# Nanobody design against a Bacilli DUF3006 domain-containing protein

Target sequence: MKGVLDRFESQQKAVILIEEIQKEWVVPRSILPEGSSKNTWFTIEEQGDTFKIKGIDEKLTKEKAQSSAALLKKLRAKNTGSKFKRKSD

Starting nanobody, numbered sequentially along the chain: EVQLVESGGGLVQPGGSLRLSCTTSTSLFRRSTMGWYRQAPGKQRELVASITTGGRTNYADSMKGRFTISRDNARNTVFLEMNNLTTEDTAVYYCNALEYISGGFGFSYWGQGTQVTVSS

Predicted complex (target, then binder):
């Protein structure tokens, strides 16, 4: 699945949007791959009841960087209420 | 199935006051920094105030001295007391829970929002 770095919440935390499950995943900044910034896309693997960042998706990051800020605003607007949905592989 | 339920919004005159409430499950509330955000039409969502599980508060500079966040752990409720409201405070106000699980990992959850309208 894919996630995007939405924002930094503090000096030590980052928030990743995982669109497929409509969740905001909070992680320590330290686990972010080198080169991560706002709007960086990741490949994310589900591991039991948690997730793991497999790496930066450079192709998707470049593709989405050419998109308007409206796309990212749309993704954030979809996350107005939190509900766990069936996870995908 | 986590739900955050906001209430207390409505129409108020300039200079008036409102108290917002947000309730969620005991387990989420006790693990979470609770917060209030707002979004006016055509603007980005912005932090208003947050309060940690230990009671430490944080306010956006523009809200300083007018808004007070508090939490009641026995009732799993976070409050936002808003005083001296102006038309610039008109927005949808969202409750947020920033859940800590372990090792700095967690999830962020949002309510559906409650409308606050400041108009004469």
């Amino acid at each position: 699945m894919k996630g995007v770095l939405d924002r930094f919440e503090s000096q030590q935390k980052a928030v990743i949007l995982i669109e497929e499950i409509q969740k905001e995943w909070v992680v320590p900044r330290s686990i972010l791959p080198e080169g991560s910034s706002k709007n960086t896309w990741f490949t994310i693997e589900e591991q039991g009841d948690t997730f793991k960042i497999k790496g930066i998706d450079e192709k998707l990051t470049k593709e989405k960087a050419q998109s308007s800020a409206a796309l990212l605003k749309k993704l954030r607007a979809k996350n107005t209420g939190s509900k766990f949905k069936r996870k995908s592989d | 199935e986590v739900q955050l339920v906001e209430s207390g919004g409505g129409l108020v005159q300039p200079g008036g006051s409102l108290r917002l409430s947000c309730t969620t499950s005991t387990s989420l509330f006790r693990r979470s920094t609770m917060g209030w955000y707002r979004q006016a039409p055509g603007k980005q969502r912005e932090l208003v105030a947050s309060i940690t599980t230990g009671g430490r508060t944080n306010y956006a500079d523009s809200m300083k001295g007018r808004f007070t966040i508090s939490r009641d752990n026995a009732r799993n409720t976070v409050f936002l007391e808003m005083n001296n409201l102006t038309t610039e405070d008109t927005a949808v106000y969202y409750c947020n829970a920033l859940e800590y699980i372990s090792g700095g990992f967690g999830f962020s959850y949002w309510g559906q929002g409650t409308q606050v309208t400041v108009s004469s």

Nothing here is measured: structures and binding effects alike are computational predictions.

## CDR3 around the target's Trp25, and CDR2

Step 1 swaps binder glycine 103 to methionine, phenylalanine 105 to leucine and phenylalanine 107 to tryptophan. Gly103 grazes target Pro28, Phe105 covers target Trp25, Val27, Pro28 and Ile31, and Phe107 meets target Lys23, Trp25 and Phe51. The variant is a worse predicted binder than the incumbent, the starting design. Trp107 reaches further, but Leu105 loses target Pro28 and Ile31, and the shifted binder's Tyr37 loses its hydrogen bond to target Glu9. Extra bulk may unseat the loop.

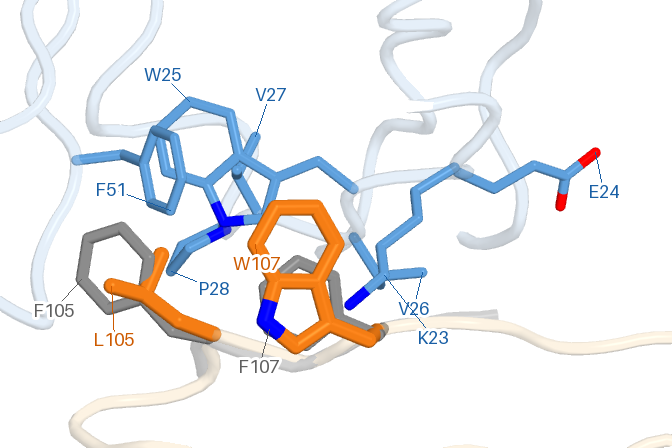
Phenylalanine 107 to tryptophan and phenylalanine 105 to leucine near target Trp25, Val27 and Phe51, with old side chains gray, new ones orange and target residues blue. These views use one predicted model apiece and draw its polar contacts as dashes; the text goes by what most predictions agree on, which may be fewer bonds.

Step 2 swaps CDR2 arginine 56, which has no lasting target contact, to serine. The change is predicted to be roughly affinity-neutral and is not kept. The pose moves, but serine also stays clear of the target, probably explaining the indifference.

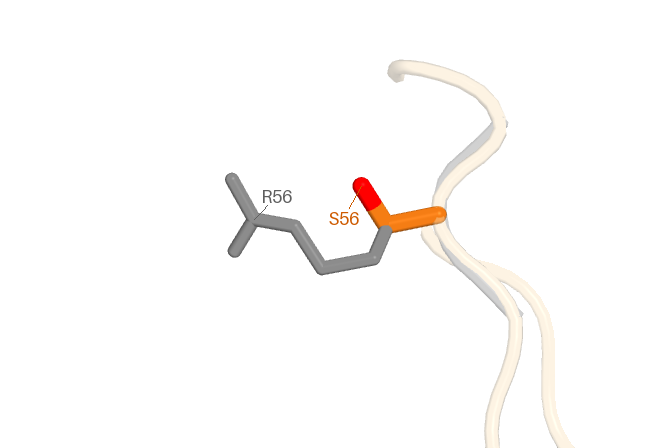
Arginine 56 to serine, with the old binder overlaid on the new pose and no target residue close enough to draw.

Step 3 swaps tyrosine 100 to lysine, glycine 104 to lysine and tyrosine 109 to leucine. Binder Tyr100 and Gly104 brush target Lys13, Gly104 also skims target Val26 to Pro28, and Tyr109 has no stable contact. The modelled binder holds far more loosely, without a reliable placement. The new lysines may repel target Lys13.

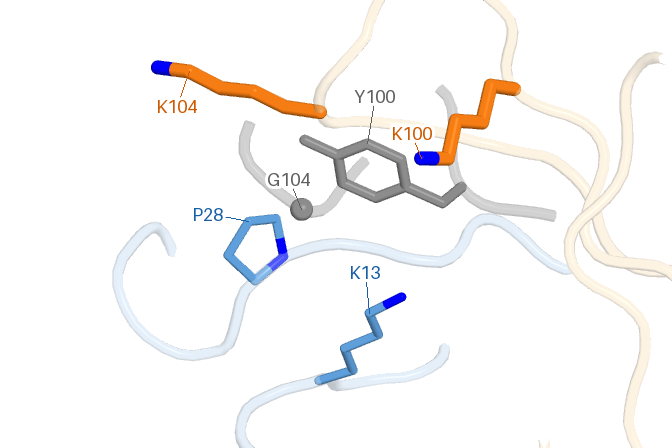
Glycine 104 to lysine and tyrosine 100 to lysine beside target Lys13 and Pro28.

Step 4 swaps glycine 106, whose backbone hydrogen-bonds to that of target Val26, to alanine, and phenylalanine 107, against target Trp25 and Phe51, to tyrosine. Predicted affinity comes out far behind the incumbent's. No convincing complex forms, perhaps because even an added methyl or hydroxyl disturbs a close fit.

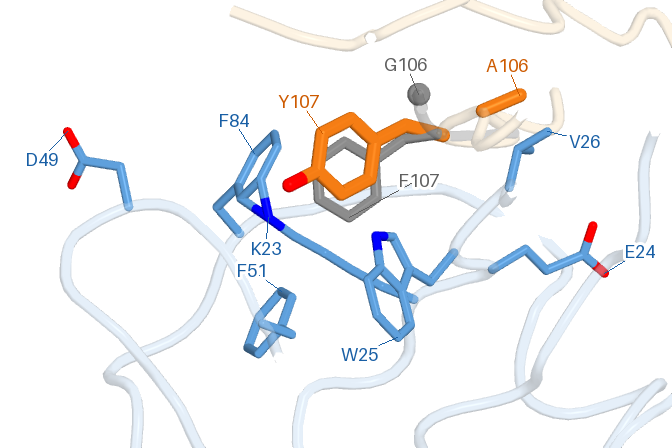
Phenylalanine 107 to tyrosine and glycine 106 to alanine, overlaid on the earlier pose near target Trp25, Val26 and Phe51.

Step 5 swaps glycine 103, near target Pro28, to alanine, and phenylalanines 105 and 107, both on target Trp25, to valine. The computed effect is strongly unfavorable, and the pose becomes uncertain. Short, branched valines probably cannot cover the same hydrophobic surface.

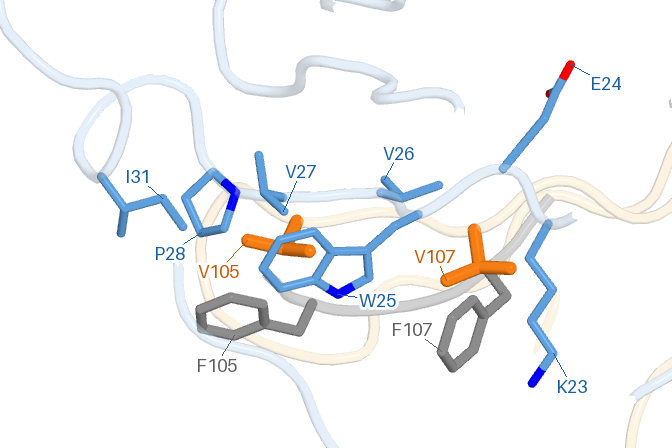
Phenylalanines 105 and 107 to valine, overlaid on the earlier pose near target Trp25, Val27 and Ile31.

## The strand from target Glu24 to Val26

Step 6 swaps glycine 106 to arginine, serine 108 to arginine and the uncommitted tyrosine 109 to phenylalanine. Binder Gly106 pairs with target Val26, while Ser108 hydrogen-bonds to target Glu24 through backbone and side chain. This is a far worse predicted binder, with no dependable pose. Long, charged side chains may disrupt the backbone pairing.

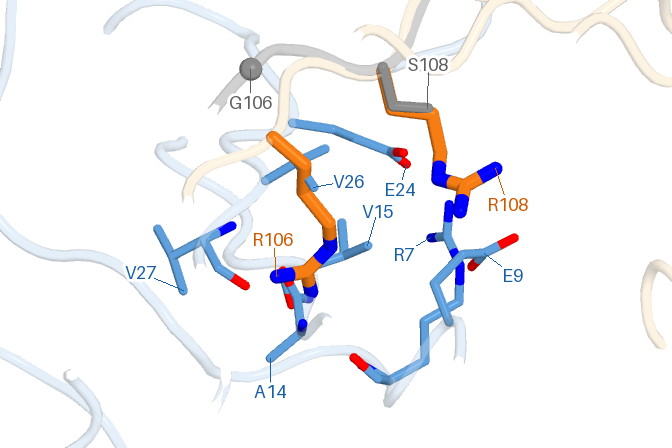
Serine 108 and glycine 106 to arginine, overlaid on the earlier pose near target Glu9, Glu24 and Val26.

Step 7 swaps only leucine 98, which rests on target Val26, to lysine. The change sharply reduces predicted affinity and leaves the docking unresolved. A charge probably suits this nonpolar contact poorly.

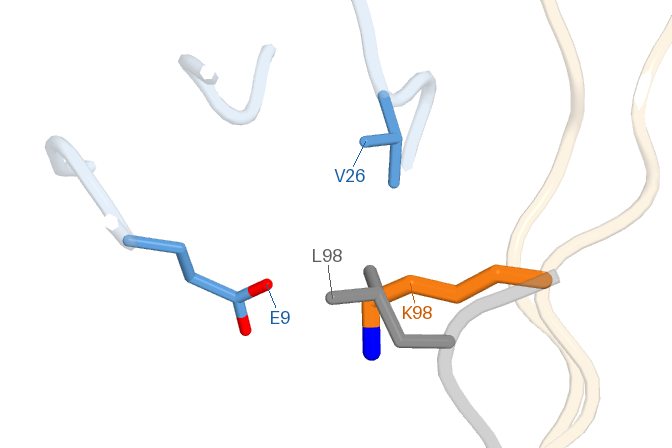
Leucine 98 to lysine near target Glu9 and Val26.

Step 8 swaps phenylalanine 107, on target Trp25 and Phe51, to isoleucine, and serine 108, bonded to target Glu24, to lysine. The binder is expected to bind far more loosely and finds no clear position. Losing the ring, adding the charge or both could be responsible.

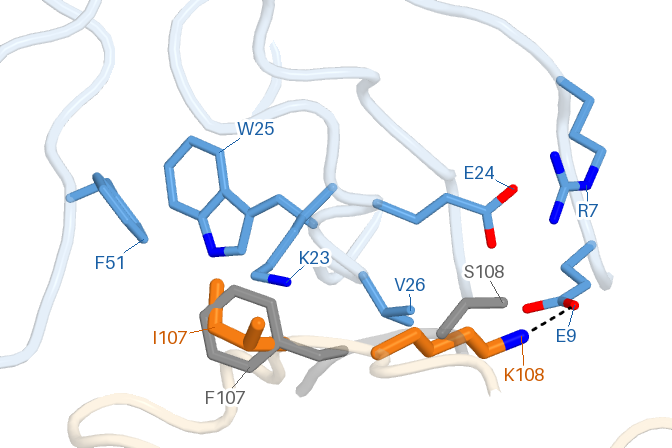
Serine 108 to lysine and phenylalanine 107 to isoleucine near target Glu24, Trp25 and Phe51.

Step 9 swaps phenylalanine 105 to glutamate and phenylalanine 107 to histidine, both at target Trp25, and tyrosine 109, without a firm contact, to glycine. Computed affinity falls far behind, with no trustworthy complex. Polar groups likely fit the hydrophobic patch badly, and glycine may loosen the loop.

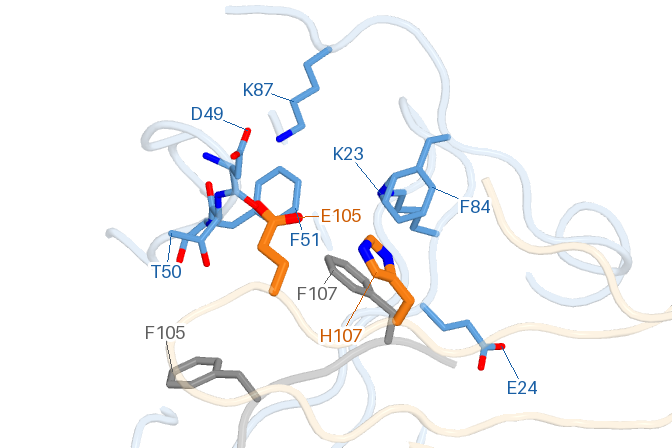
Phenylalanine 105 to glutamate and phenylalanine 107 to histidine, overlaid on the earlier pose near target Lys23, Thr50 and Phe51.

Step 10 swaps leucine 98, on target Val26, to aspartate, serine 108, on target Glu24, to leucine, and the unengaged tyrosine 109 to lysine. The predicted effect is heavily unfavorable, and placement is unreliable. Charge at binder position 98 is again a suspect, though not isolated here.

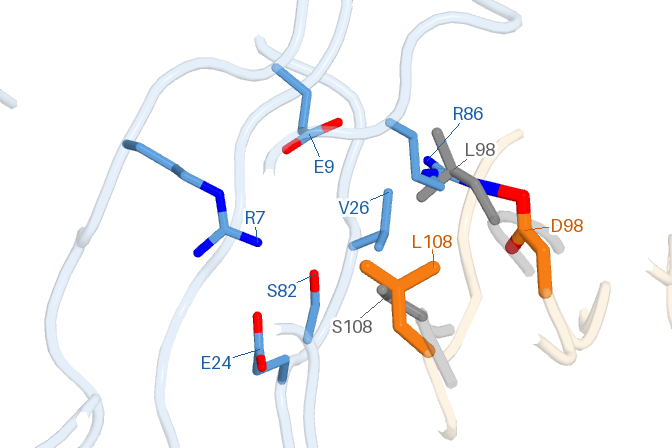
Serine 108 to leucine and leucine 98 to aspartate near target Glu9, Glu24 and Val26.

Step 11 swaps isoleucine 101, which makes no regular contact, to valine, and serine 108, bonded to target Glu24, to tyrosine. The variant is a better predicted binder and becomes the incumbent. Val101 remains unengaged. Tyr108 keeps the backbone bond, lies against target Glu9, Glu24 and Val26, and hydrogen-bonds to Glu9 as binder Tyr37 lets go. The pose shifts, bringing binder Arg45 and Trp110 against target Arg76, despite the arginines' like charges. A ring with a polar tip plausibly suits this mixed surface, although neither swap is tested alone.

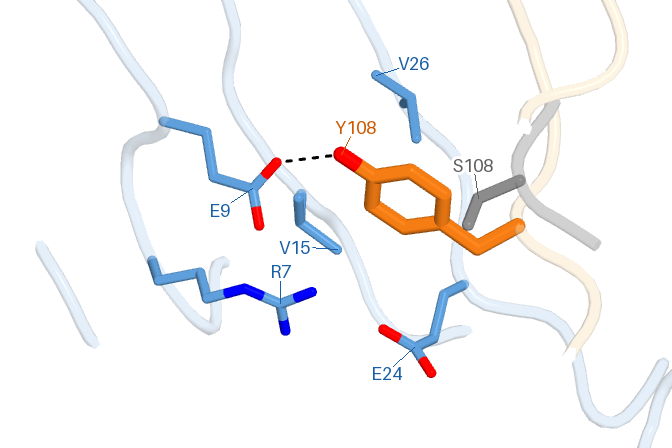
Serine 108 to tyrosine among target Glu9, Val15, Glu24 and Val26.

Step 12 swaps glycine 106 to serine, phenylalanine 107 to leucine and tyrosine 108 to tryptophan, across the stretch that grips target Glu24 to Val26 and Glu9. Predicted affinity drops steeply, and no firm pose emerges. Removing both the phenyl ring and tyrosine's hydroxyl may cost too much.

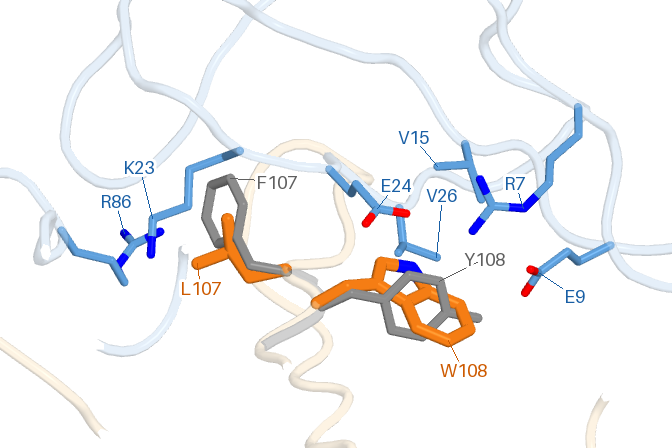
Tyrosine 108 to tryptophan and phenylalanine 107 to leucine, overlaid on the earlier pose near target Glu9, Lys23 and Glu24.

## CDR3 and the surrounding loops

Step 13 swaps glutamate 99, which has no consistent target contact, to tyrosine. The binder is predicted to bind more tightly, and the swap is carried forward. Tyrosine makes no consistent contact either, so the contacts do not explain the gain.

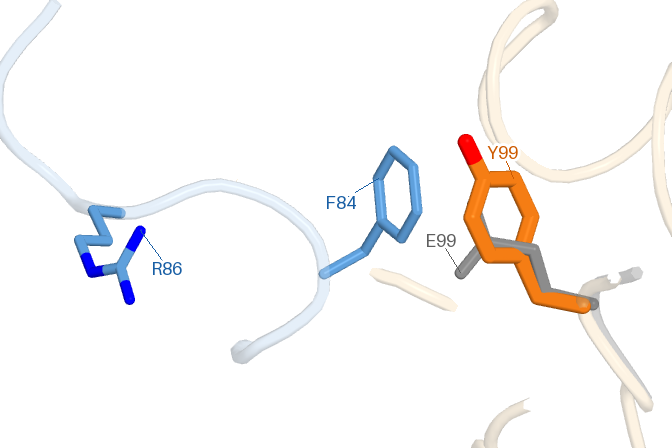
Glutamate 99 to tyrosine near target Phe84 and Arg86.

Step 14 swaps CDR1 threonine 33 to aspartate and arginine 56 to serine, neither touching the target steadily, and phenylalanine 105, on target Trp25, Val27, Pro28 and Ile31, to methionine. Computed affinity comes out ahead, making this the incumbent. Met105 keeps target Trp25 and Val27 but trades Pro28 and Ile31 for Thr50. Binder Ser102 gains hydrogen bonds to target Asp49, and binder Val2 meets target Phe84, while binder Tyr108 leaves target Val15. Asp33 and Ser56 stay out of contact. Flexible methionine may let the loop settle, but its contribution is not isolated.

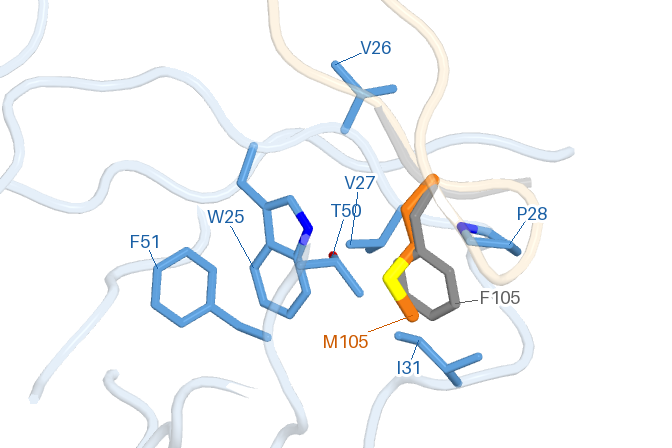
Phenylalanine 105 to methionine near target Trp25, Val27 and Thr50.

Step 15 swaps leucine 98, on target Val26, to tyrosine. The predicted effect is unfavorable. Tyrosine keeps that contact, but the binder moves and its Val2 and Leu28 leave target Phe84, suggesting that the ring is too bulky here.

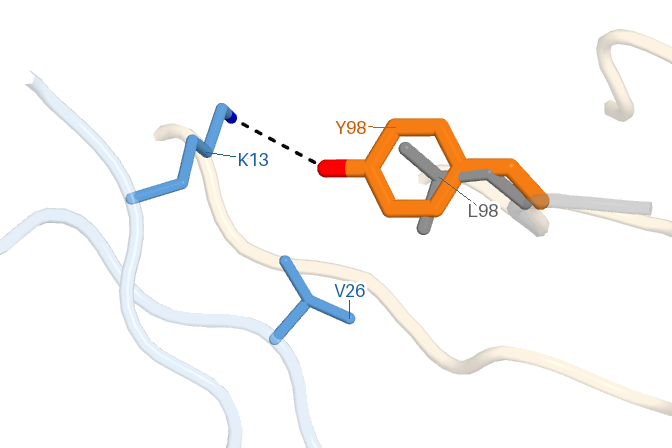
Leucine 98 to tyrosine near target Lys13 and Val26.

Step 16 swaps valine 101 to histidine, serine 102 to asparagine and glycine 106 to threonine. Binder Val101 now rests on target Asp49, Ser102 hydrogen-bonds to it, and Gly106 pairs with target Val26. The variant is a worse predicted binder. Thr106 keeps the pairing and adds a hydrogen bond, but His101 only grazes Asp49 and Asn102 touches it without bonding. The pose shifts, and binder Val2, Leu28 and Tyr99 lose target Phe84. These losses probably outweigh the gains.

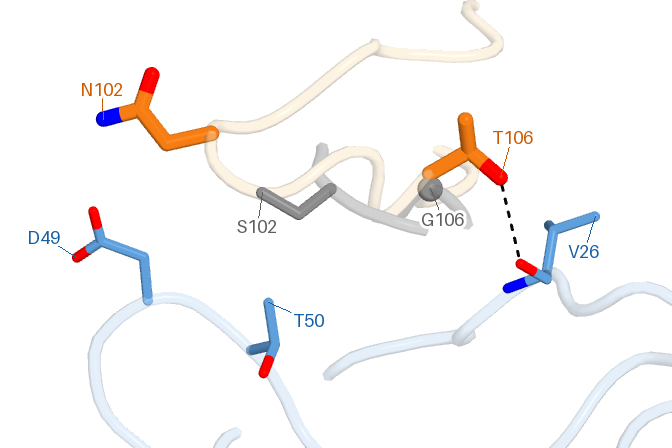
Glycine 106 to threonine and serine 102 to asparagine near target Val26, Asp49 and Thr50.

## What the target wants

The best design comes from step 14 and carries Asp33, Ser56, Tyr99, Val101, Met105 and Tyr108. It is predicted to bind far better than the start, with a confidently modelled interface.

Final sequence: EVQLVESGGGLVQPGGSLRLSCTTSTSLFRRSDMGWYRQAPGKQRELVASITTGGSTNYADSMKGRFTISRDNARNTVFLEMNNLTTEDTAVYYCNALYYVSGGMGFYYWGQGTQVTVSS

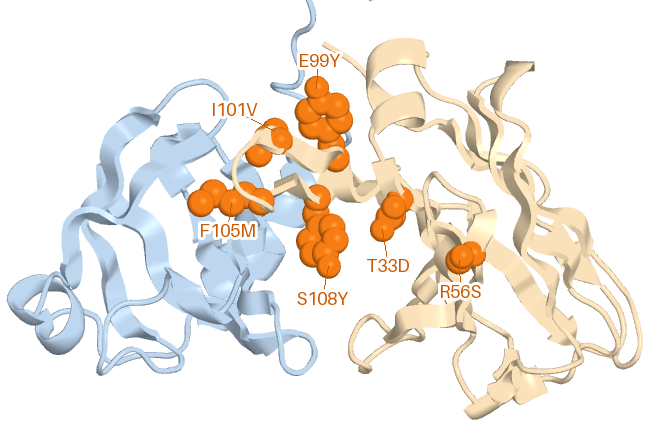
The final complex, with the target pale blue, the binder pale orange and side chains that differ from the start as orange spheres.

The predictions favor a CDR3 whose backbone pairs with target Glu24 and Val26 through binder positions 108 and 106. Glycine is the safest choice at 106, though threonine can keep the pairing. Tyrosine at 108 supplies both packing and a hydrogen bond to target Glu9. The hydrophobic patch around target Trp25 is best served by phenylalanine at 107 and a sizeable nonpolar residue, such as methionine, at 105. Every variant replacing Phe107 fares worse, although always alongside other swaps.

Leucine is preferred at binder position 98, against target Val26, where lysine and tyrosine each lower predicted affinity alone. At the edges, the models favor a small hydrogen-bonding residue at 102 for target Asp49, and binder Val2, Leu28 and Tyr99 gathered on target Phe84. They argue against new charges at binder positions 98 and 104 to 108, and against bulk that wins a local contact while displacing the rest of the interface.